User: The target is a two-component system response regulator from an unclassified Candidatus Omnitrophota bacterium.

Target sequence: MSEMILIMKKRILVIEDEREISMIMRMRLEAAGYAVTEAFDGEEGLSQAKTCRPDLILLDLVLPKMSGMQILDELKRDEKYRFIPIVIVTGLTQDAANHQAAVSKADAYFLKPYDTIELMTTVADFLKDGSPQR

Starting minibinder: MTKTEIMIKNLERDVRLIRARARQNRGFTARDRDQKIFAVTQHEMKSAGLPAGPDDVRAMIRDIKAEIAASQ

This is the structural model for those sequences.
């Protein structure tokens, strides 16, 4: 008799409007064993964050319809969602005030170009089984 | 590390990943593989502030594939 051990993959929401970049991020994450949901604009991204309740969010700040800062602010101020780790991955360099706000509110921040190994290590660290969560 | 060094490391990993996915997926054509490699390479070059016209991208892809072959 075989026992089926159902191992639930950690789920990551990628919010990125450039489809080719979302695709390679999905491939990287799937290769690491994660289940991935993609959103290609800010409204879709926020809706999916609330509906799917992912274990981690990769968020670009520059998005159509709703900015990544609005998503970050809304999720972090809401008791239902504020504990979902949010890792910023963005090319935004022109707005120092938004940059500093994102750094202070997000769980991690990566400015393009970034080393993908460092990003993947950070993601894995947030998703470790048995890690303290307060 | 410099922006260029980061770009090269990322591209080596991405090209390996795209190739591996293509070997594992019966619907993943050689054309799909090459298009994805081109798109990722162009994006990384633009992010690093490098010229990214079609000839620039093709030259970078050639260099990345040579680096991968040399490391095997």
């Amino acid at each position: 008799m075989s026992e089926m051990i159902l191992i639930m993959k950690k789920r990551i929401l990628v919010i990125e409007d450039e489809r080719e970049i979302s695709m390679i991020m999905r491939m990287r994450l799937e290769a690491a064993g994660y289940a991935v949901t993609e959103a290609f604009d800010g409204e879709e991204g926020l809706s999916q964050a609330k509906t799917c309740r992912p274990d981690l969010i990769l968020l670009d700040l520059v998005l159509p319809k709703m900015s990544g800062m609005q998503i970050l602010d809304e999720l972090k101020r809401d008791e239902k969602y504020r504990f979902i780790p949010i890792v910023i991955v963005t090319g935004l360099t022109q707005d120092a005030a938004n940059h500093q706000a994102a750094v202070s509110k997000a769980d991690a921040y990566f400015l393009k170009p970034y080393d993908t190994i460092e990003l993947m290590t950070t993601v894995a660290d947030f998703l470790k089984d048995g890690s303290p969560q307060r | 590390m410099t922006k260029t060094e980061i770009m090269i490391k990322n591209l080596e990993r991405d090209v390996r990943l795209i190739r591996a996915r293509a070997r594992q997926n019966r619907g993943f054509t050689a054309r799909d593989r090459d298009q994805k490699i081109f798109a990722v390479t162009q994006h990384e070059m633009k992010s690093a502030g490098l010229p990214a016209g079609p000839d620039d991208v093709r030259a970078m892809i050639r260099d990345i594939k040579a680096e991968i072959a040399a490391s095997q």

All structures and binding changes here are computed predictions, not measurements. What happens with V40→F and E44→F in the binder?

Advisor: The modelled interaction gets much weaker, and the mutant has no reliable placement. In the parent's second helix, V40 rests on target I24 and E44 forms a salt bridge with target R28. Phenylalanines add bulk and remove the charge pair, and either could be responsible.

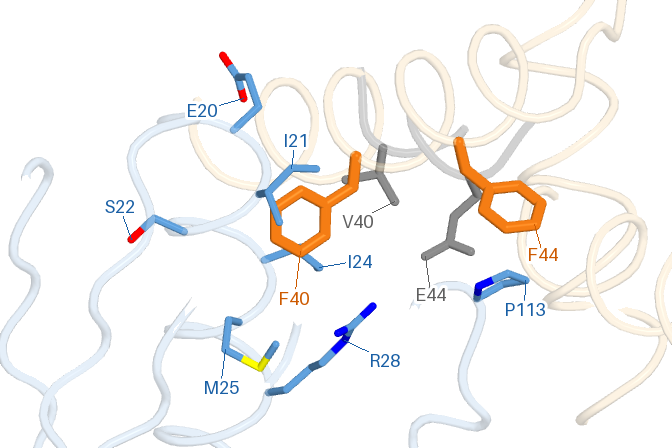
V40→F and E44→F overlaid on the parent's pose near target I24 and R28, with old side chains gray, new ones orange and target residues blue. These views use one predicted model apiece and draw its polar contacts as dashes; some don't hold up in repeat predictions, and the text doesn't count them.

User: What about R13→K, in the first helix?

Advisor: It is expected to hurt. R13 pairs with target D115 and lies against I117, whereas lysine loses the salt bridge and only grazes I117. The charge is unchanged, so arginine's reach and broad tip probably matter.

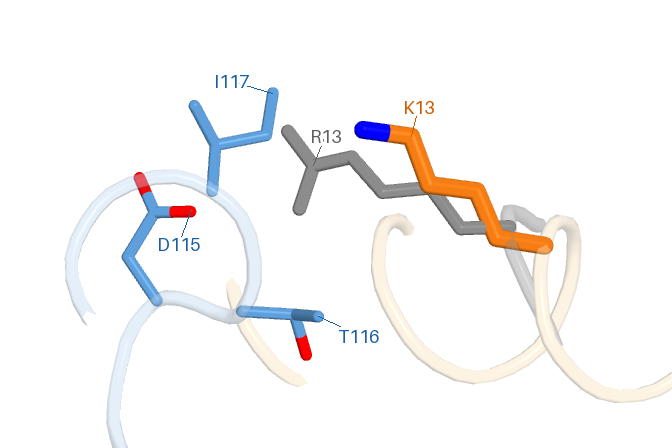
R13→K beside target D115, T116 and I117.

User: And D14→S with R21→D?

Advisor: The modelled interaction weakens. Serine stays against target I24, but a hydrogen bond replaces the salt bridge to R28. D21 still touches target M27 and gives up arginine's pairing with E30. Binder H43 gains a hydrogen bond to target E18, while binder F28 leaves M27 and E44 loses its bridge to R28. The lost charge pairs plausibly outweigh the gains.

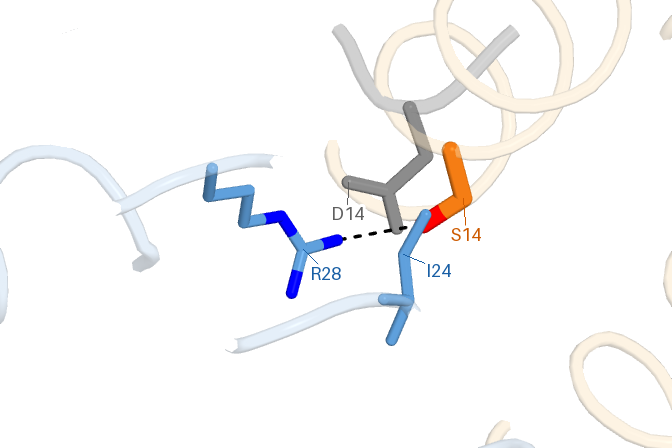
D14→S beside target I24 and R28.

User: How does L17→F fare?

Advisor: It is expected to hurt badly, leaving no dependable pose. L17 sits on the first helix against target M27 and R28, where a rigid ring may not fit.

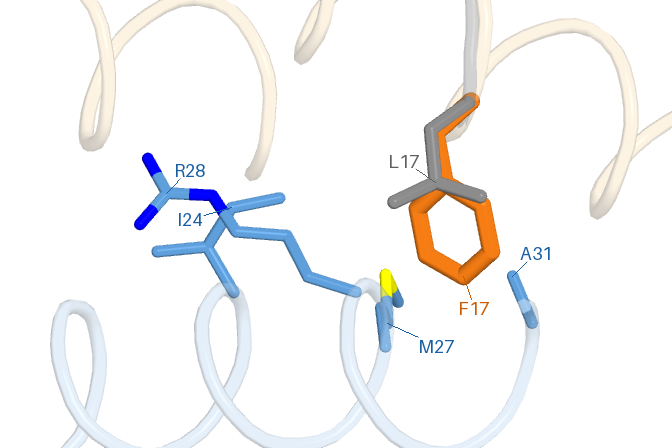
L17→F overlaid on the parent's pose near target M27 and R28.

User: And L17→D?

Advisor: The modelled interaction is again far weaker, with the placement uncertain. Aspartate could in principle pair with target R28, but offers little nonpolar surface for M27. Together with the phenylalanine mutant, this suggests the site needs both leucine's shape and its hydrophobicity.

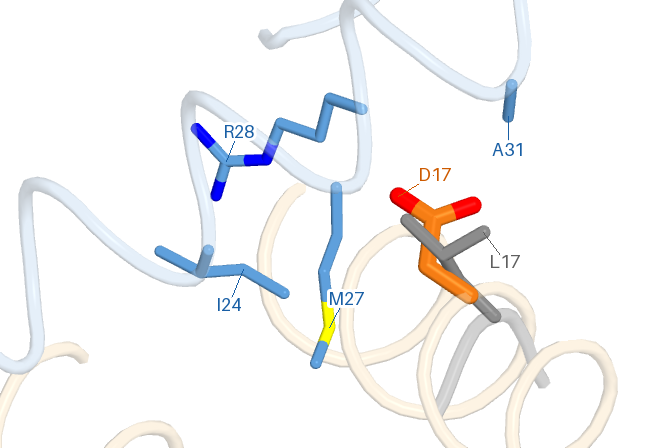
L17→D overlaid on the parent's pose near target M27 and R28.

User: What does N10→D do?

Advisor: It is expected to hurt greatly, and no convincing complex emerges. Binder N10 hydrogen-bonds to the backbone of target Y114 and T116, and to the T116 side chain. Aspartate is similar in size, but cannot donate hydrogen bonds and brings negative charge near target D115, which may explain the loss.

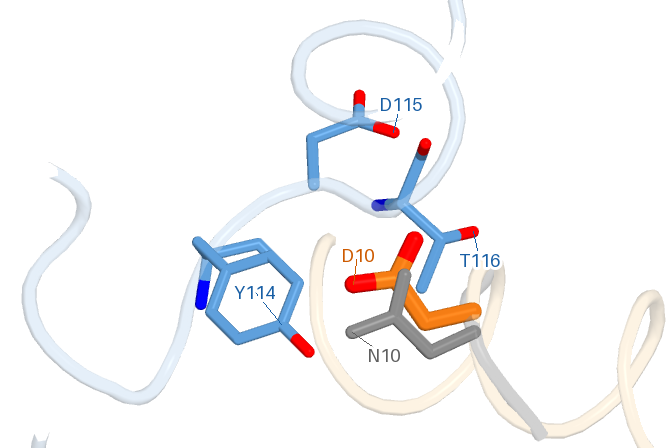
N10→D overlaid on the parent's pose near target Y114, D115 and T116.

User: How about K3→Y with E44→K?

Advisor: The modelled interaction becomes much weaker, without a trustworthy pose. In the parent, K3 lies against target P113 and E44 pairs with R28. Lysine at 44 would face a like charge, a plausible cause, though the tyrosine may contribute.

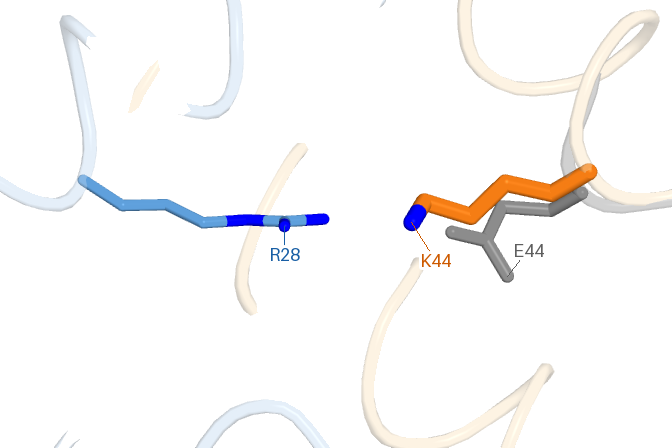
E44→K overlaid on the parent's pose near target R28.

User: And D14→S with S47→A?

Advisor: This pair is expected to hurt severely, and its position on the target is unresolved. It removes D14's salt bridge to target R28 and the hydroxyl of S47, which only brushes K112 and P113 from the second helix. The earlier mutant with D14→S holds a pose, so that mutation may not explain the whole loss.

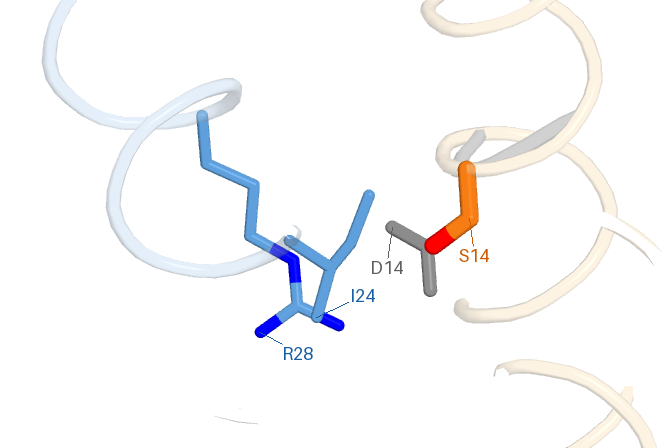
D14→S overlaid on the parent's pose near target I24 and R28.

User: What comes of I6→L and N10→T?

Advisor: A far weaker modelled interaction, with no credible pose. I6 normally rests on target P113 and Y114, and leucine branches differently. Threonine may be too short to reproduce N10's hydrogen bonds, but the effects cannot be separated.

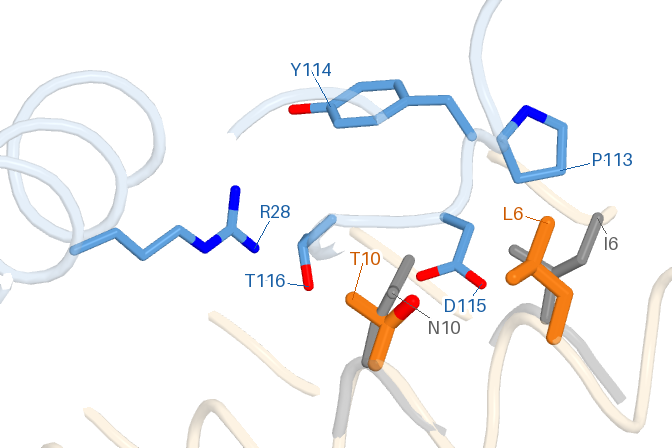
I6→L and N10→T overlaid on the parent's pose near target P113, Y114 and T116.

User: What about V40→A alone?

Advisor: It is expected to hurt a great deal, and the binder finds no definite placement. Alanine probably cannot fill the space that valine occupies against target I24.

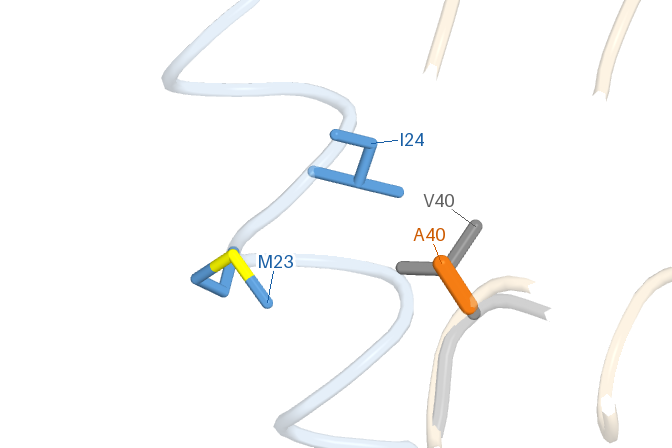
V40→A overlaid on the parent's pose near target M23 and I24.

User: And N10→F with V40→M?

Advisor: The modelled interaction weakens sharply, leaving the pose in doubt. Phenylalanine cannot make N10's side-chain hydrogen bonds, and methionine puts a longer chain against target I24. Either could be the cause.

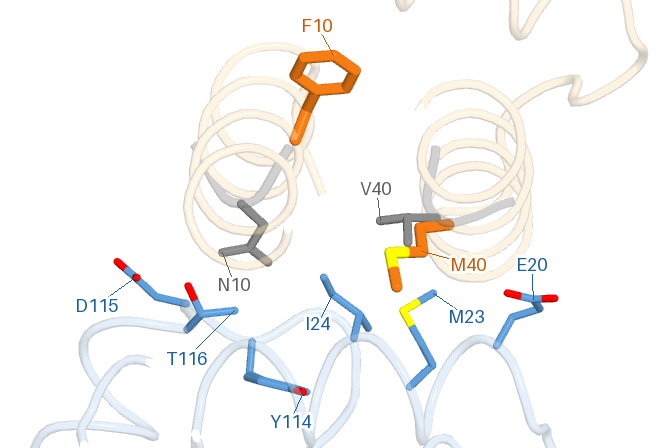
N10→F and V40→M overlaid on the parent's pose near target I24, Y114 and T116.

User: How does R21→Y do?

Advisor: The modelled interaction gets much stronger, and this mutant becomes the parent. Tyrosine gives up the salt bridge to target E30, but keeps M27 and reaches M23. Binder F28, in the loop between the helices, also gains M23, and binder K36 now leans on target E20. An aromatic ring seems to suit these methionines better than arginine or aspartate.

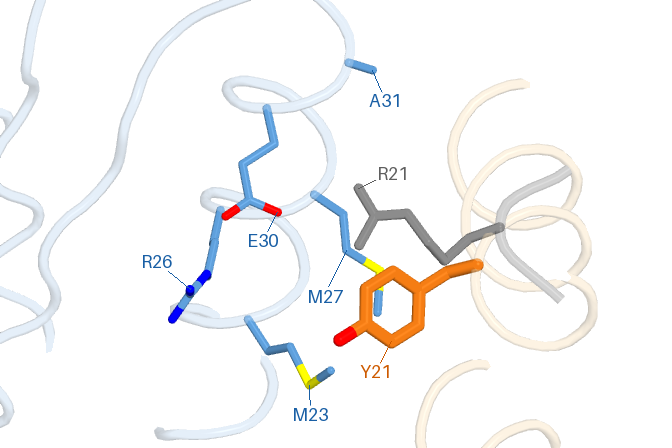
R21→Y near target M23, M27 and E30.

User: What does K9→R do to that parent?

Advisor: The modelled interaction is essentially unchanged, so K9 stays. Lysine has no lasting contact from this first-helix position, while arginine forms a salt bridge with target D115. Binder F28 loses M27, however, which may offset it.

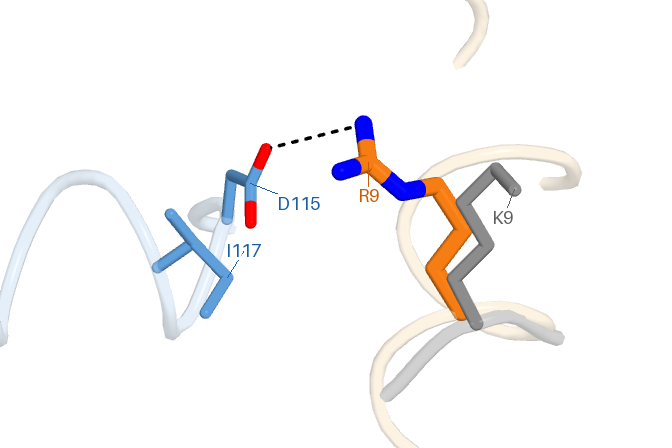
K9→R beside target D115 and I117.

User: And S47→G with A48→P?

Advisor: They are expected to hurt considerably. The parent's light touches on target K112 and P113 disappear. Binder I6 gains P113, but Y21 and F28 both lose M23. Glycine and proline tend to destabilize helices, so a disturbed second helix could explain these distant changes.

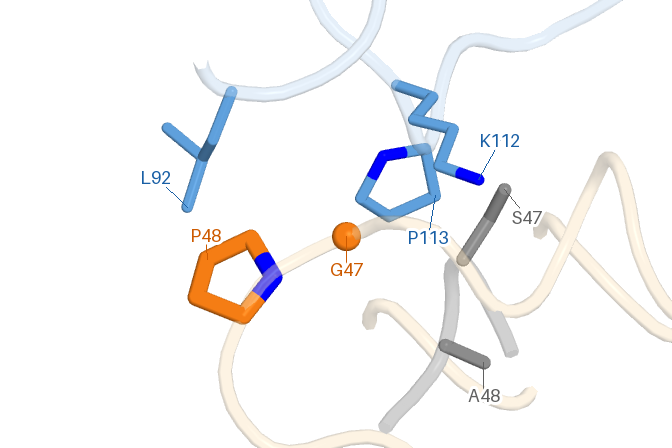
S47→G and A48→P near target K112 and P113.

User: What about R13→N with L17→Y?

Advisor: The modelled interaction is much weaker, and no pose is well supported. In this parent, R13 pairs with target D115, hydrogen-bonds to T116 and covers I117, a span asparagine is unlikely to match. Tyrosine puts a ring where leucine meets M27 and R28. Both positions are sensitive when mutated alone, so both may contribute.

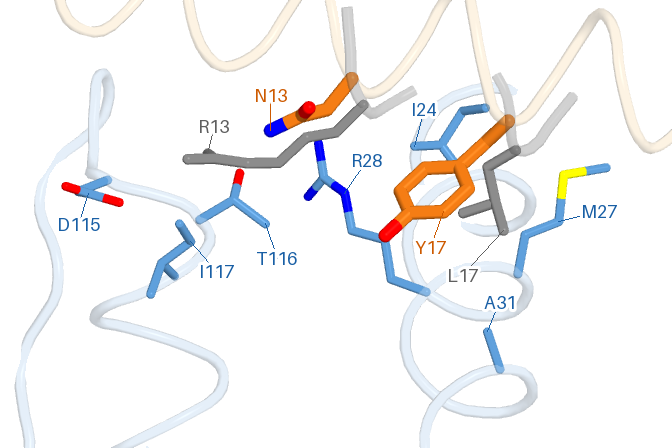
R13→N and L17→Y near target M27, R28, D115 and I117.

User: How do K36→L and S47→T fare?

Advisor: They are expected to help greatly, and both carry forward into the new parent. On the second helix, L36 gives up lysine's salt bridge to target E20, but still lies against E20 and M23 and adds M27. T47 settles on K112, which serine only skims. Better nonpolar packing is a likely reason, though neither mutation is tested alone.

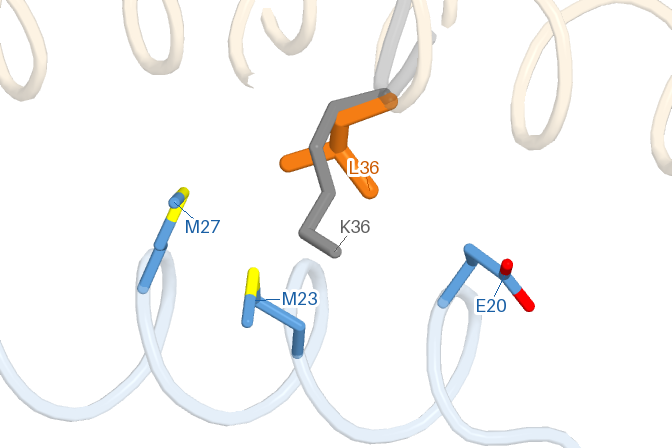
K36→L beside target E20, M23 and M27.

User: And Q24→R with T47→N in the binder?

Advisor: The modelled interaction stays about level, and the parent is kept. Neither residue at binder position 24 holds a contact with the target. N47 touches P113 as well as K112, while binder F28 loses M27.

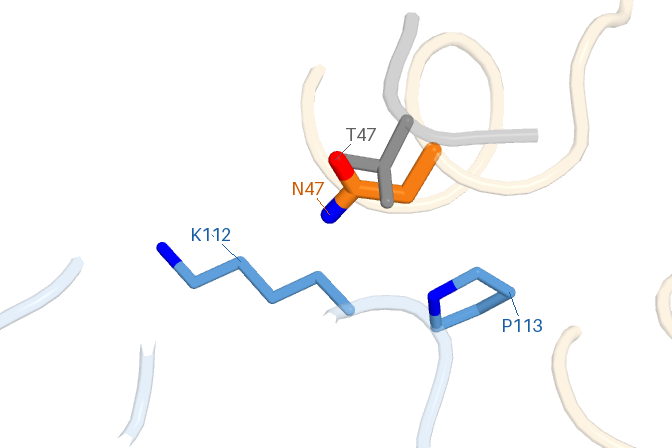
T47→N beside target K112 and P113.

User: What does T47→I do?

Advisor: It is expected to make little difference, so threonine stays. Isoleucine keeps target K112 and adds P113, but binder I6 loses D115 and H43 loses K112. Threonine's hydroxyl appears dispensable.

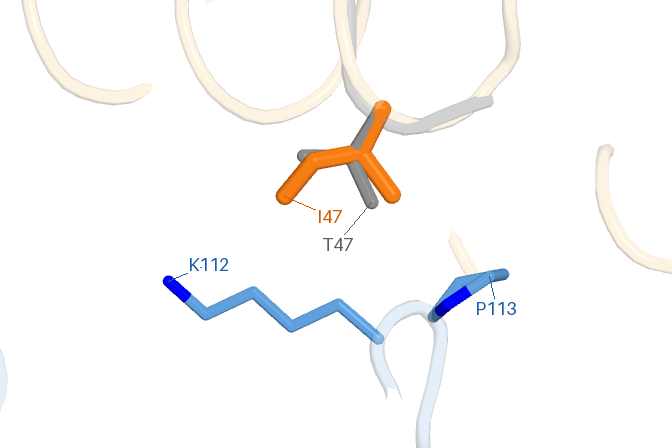
T47→I beside target K112 and P113.

User: Which design is best overall, and what does this target want from a binder?

Advisor: The best carries R21→Y, K36→L and S47→T. Its modelled interaction is much stronger than that of the starting design, and its interface is predicted with confidence.

Final binder: MTKTEIMIKNLERDVRLIRAYARQNRGFTARDRDQLIFAVTQHEMKTAGLPAGPDDVRAMIRDIKAEIAASQ

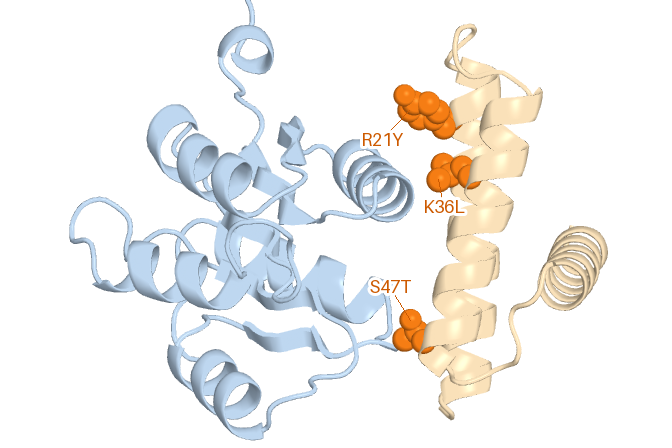
The final complex, with the target pale blue, the binder pale orange and side chains that differ from the start as orange spheres.

The predictions favor nonpolar cover for the target's helical patch of M23, I24 and M27. Binder Y21, F28 and L36 gather on the methionines, even at the cost of salt bridges to target E20 and E30. Binder L17 on M27, and I18 and V40 on I24, complete the cover, with leucine preferred at 17 and valine at 40.

Around target Y114 to I117, they favor specific polar groups: asparagine at binder 10 for hydrogen bonds and arginine at 13 for D115. Acidic residues at binder 14 and 44 seem worth keeping near target R28, although they are only mutated in pairs with other positions, and only D14 holds its salt bridge in the final complex. Binder H43 and T47 meet target K112, and position 47 also accepts asparagine or isoleucine.

The changes to avoid, on these predictions, are a ring or an acid at binder 17, shrinking V40, replacing N10 or R13, and putting glycine and proline together at 47 and 48.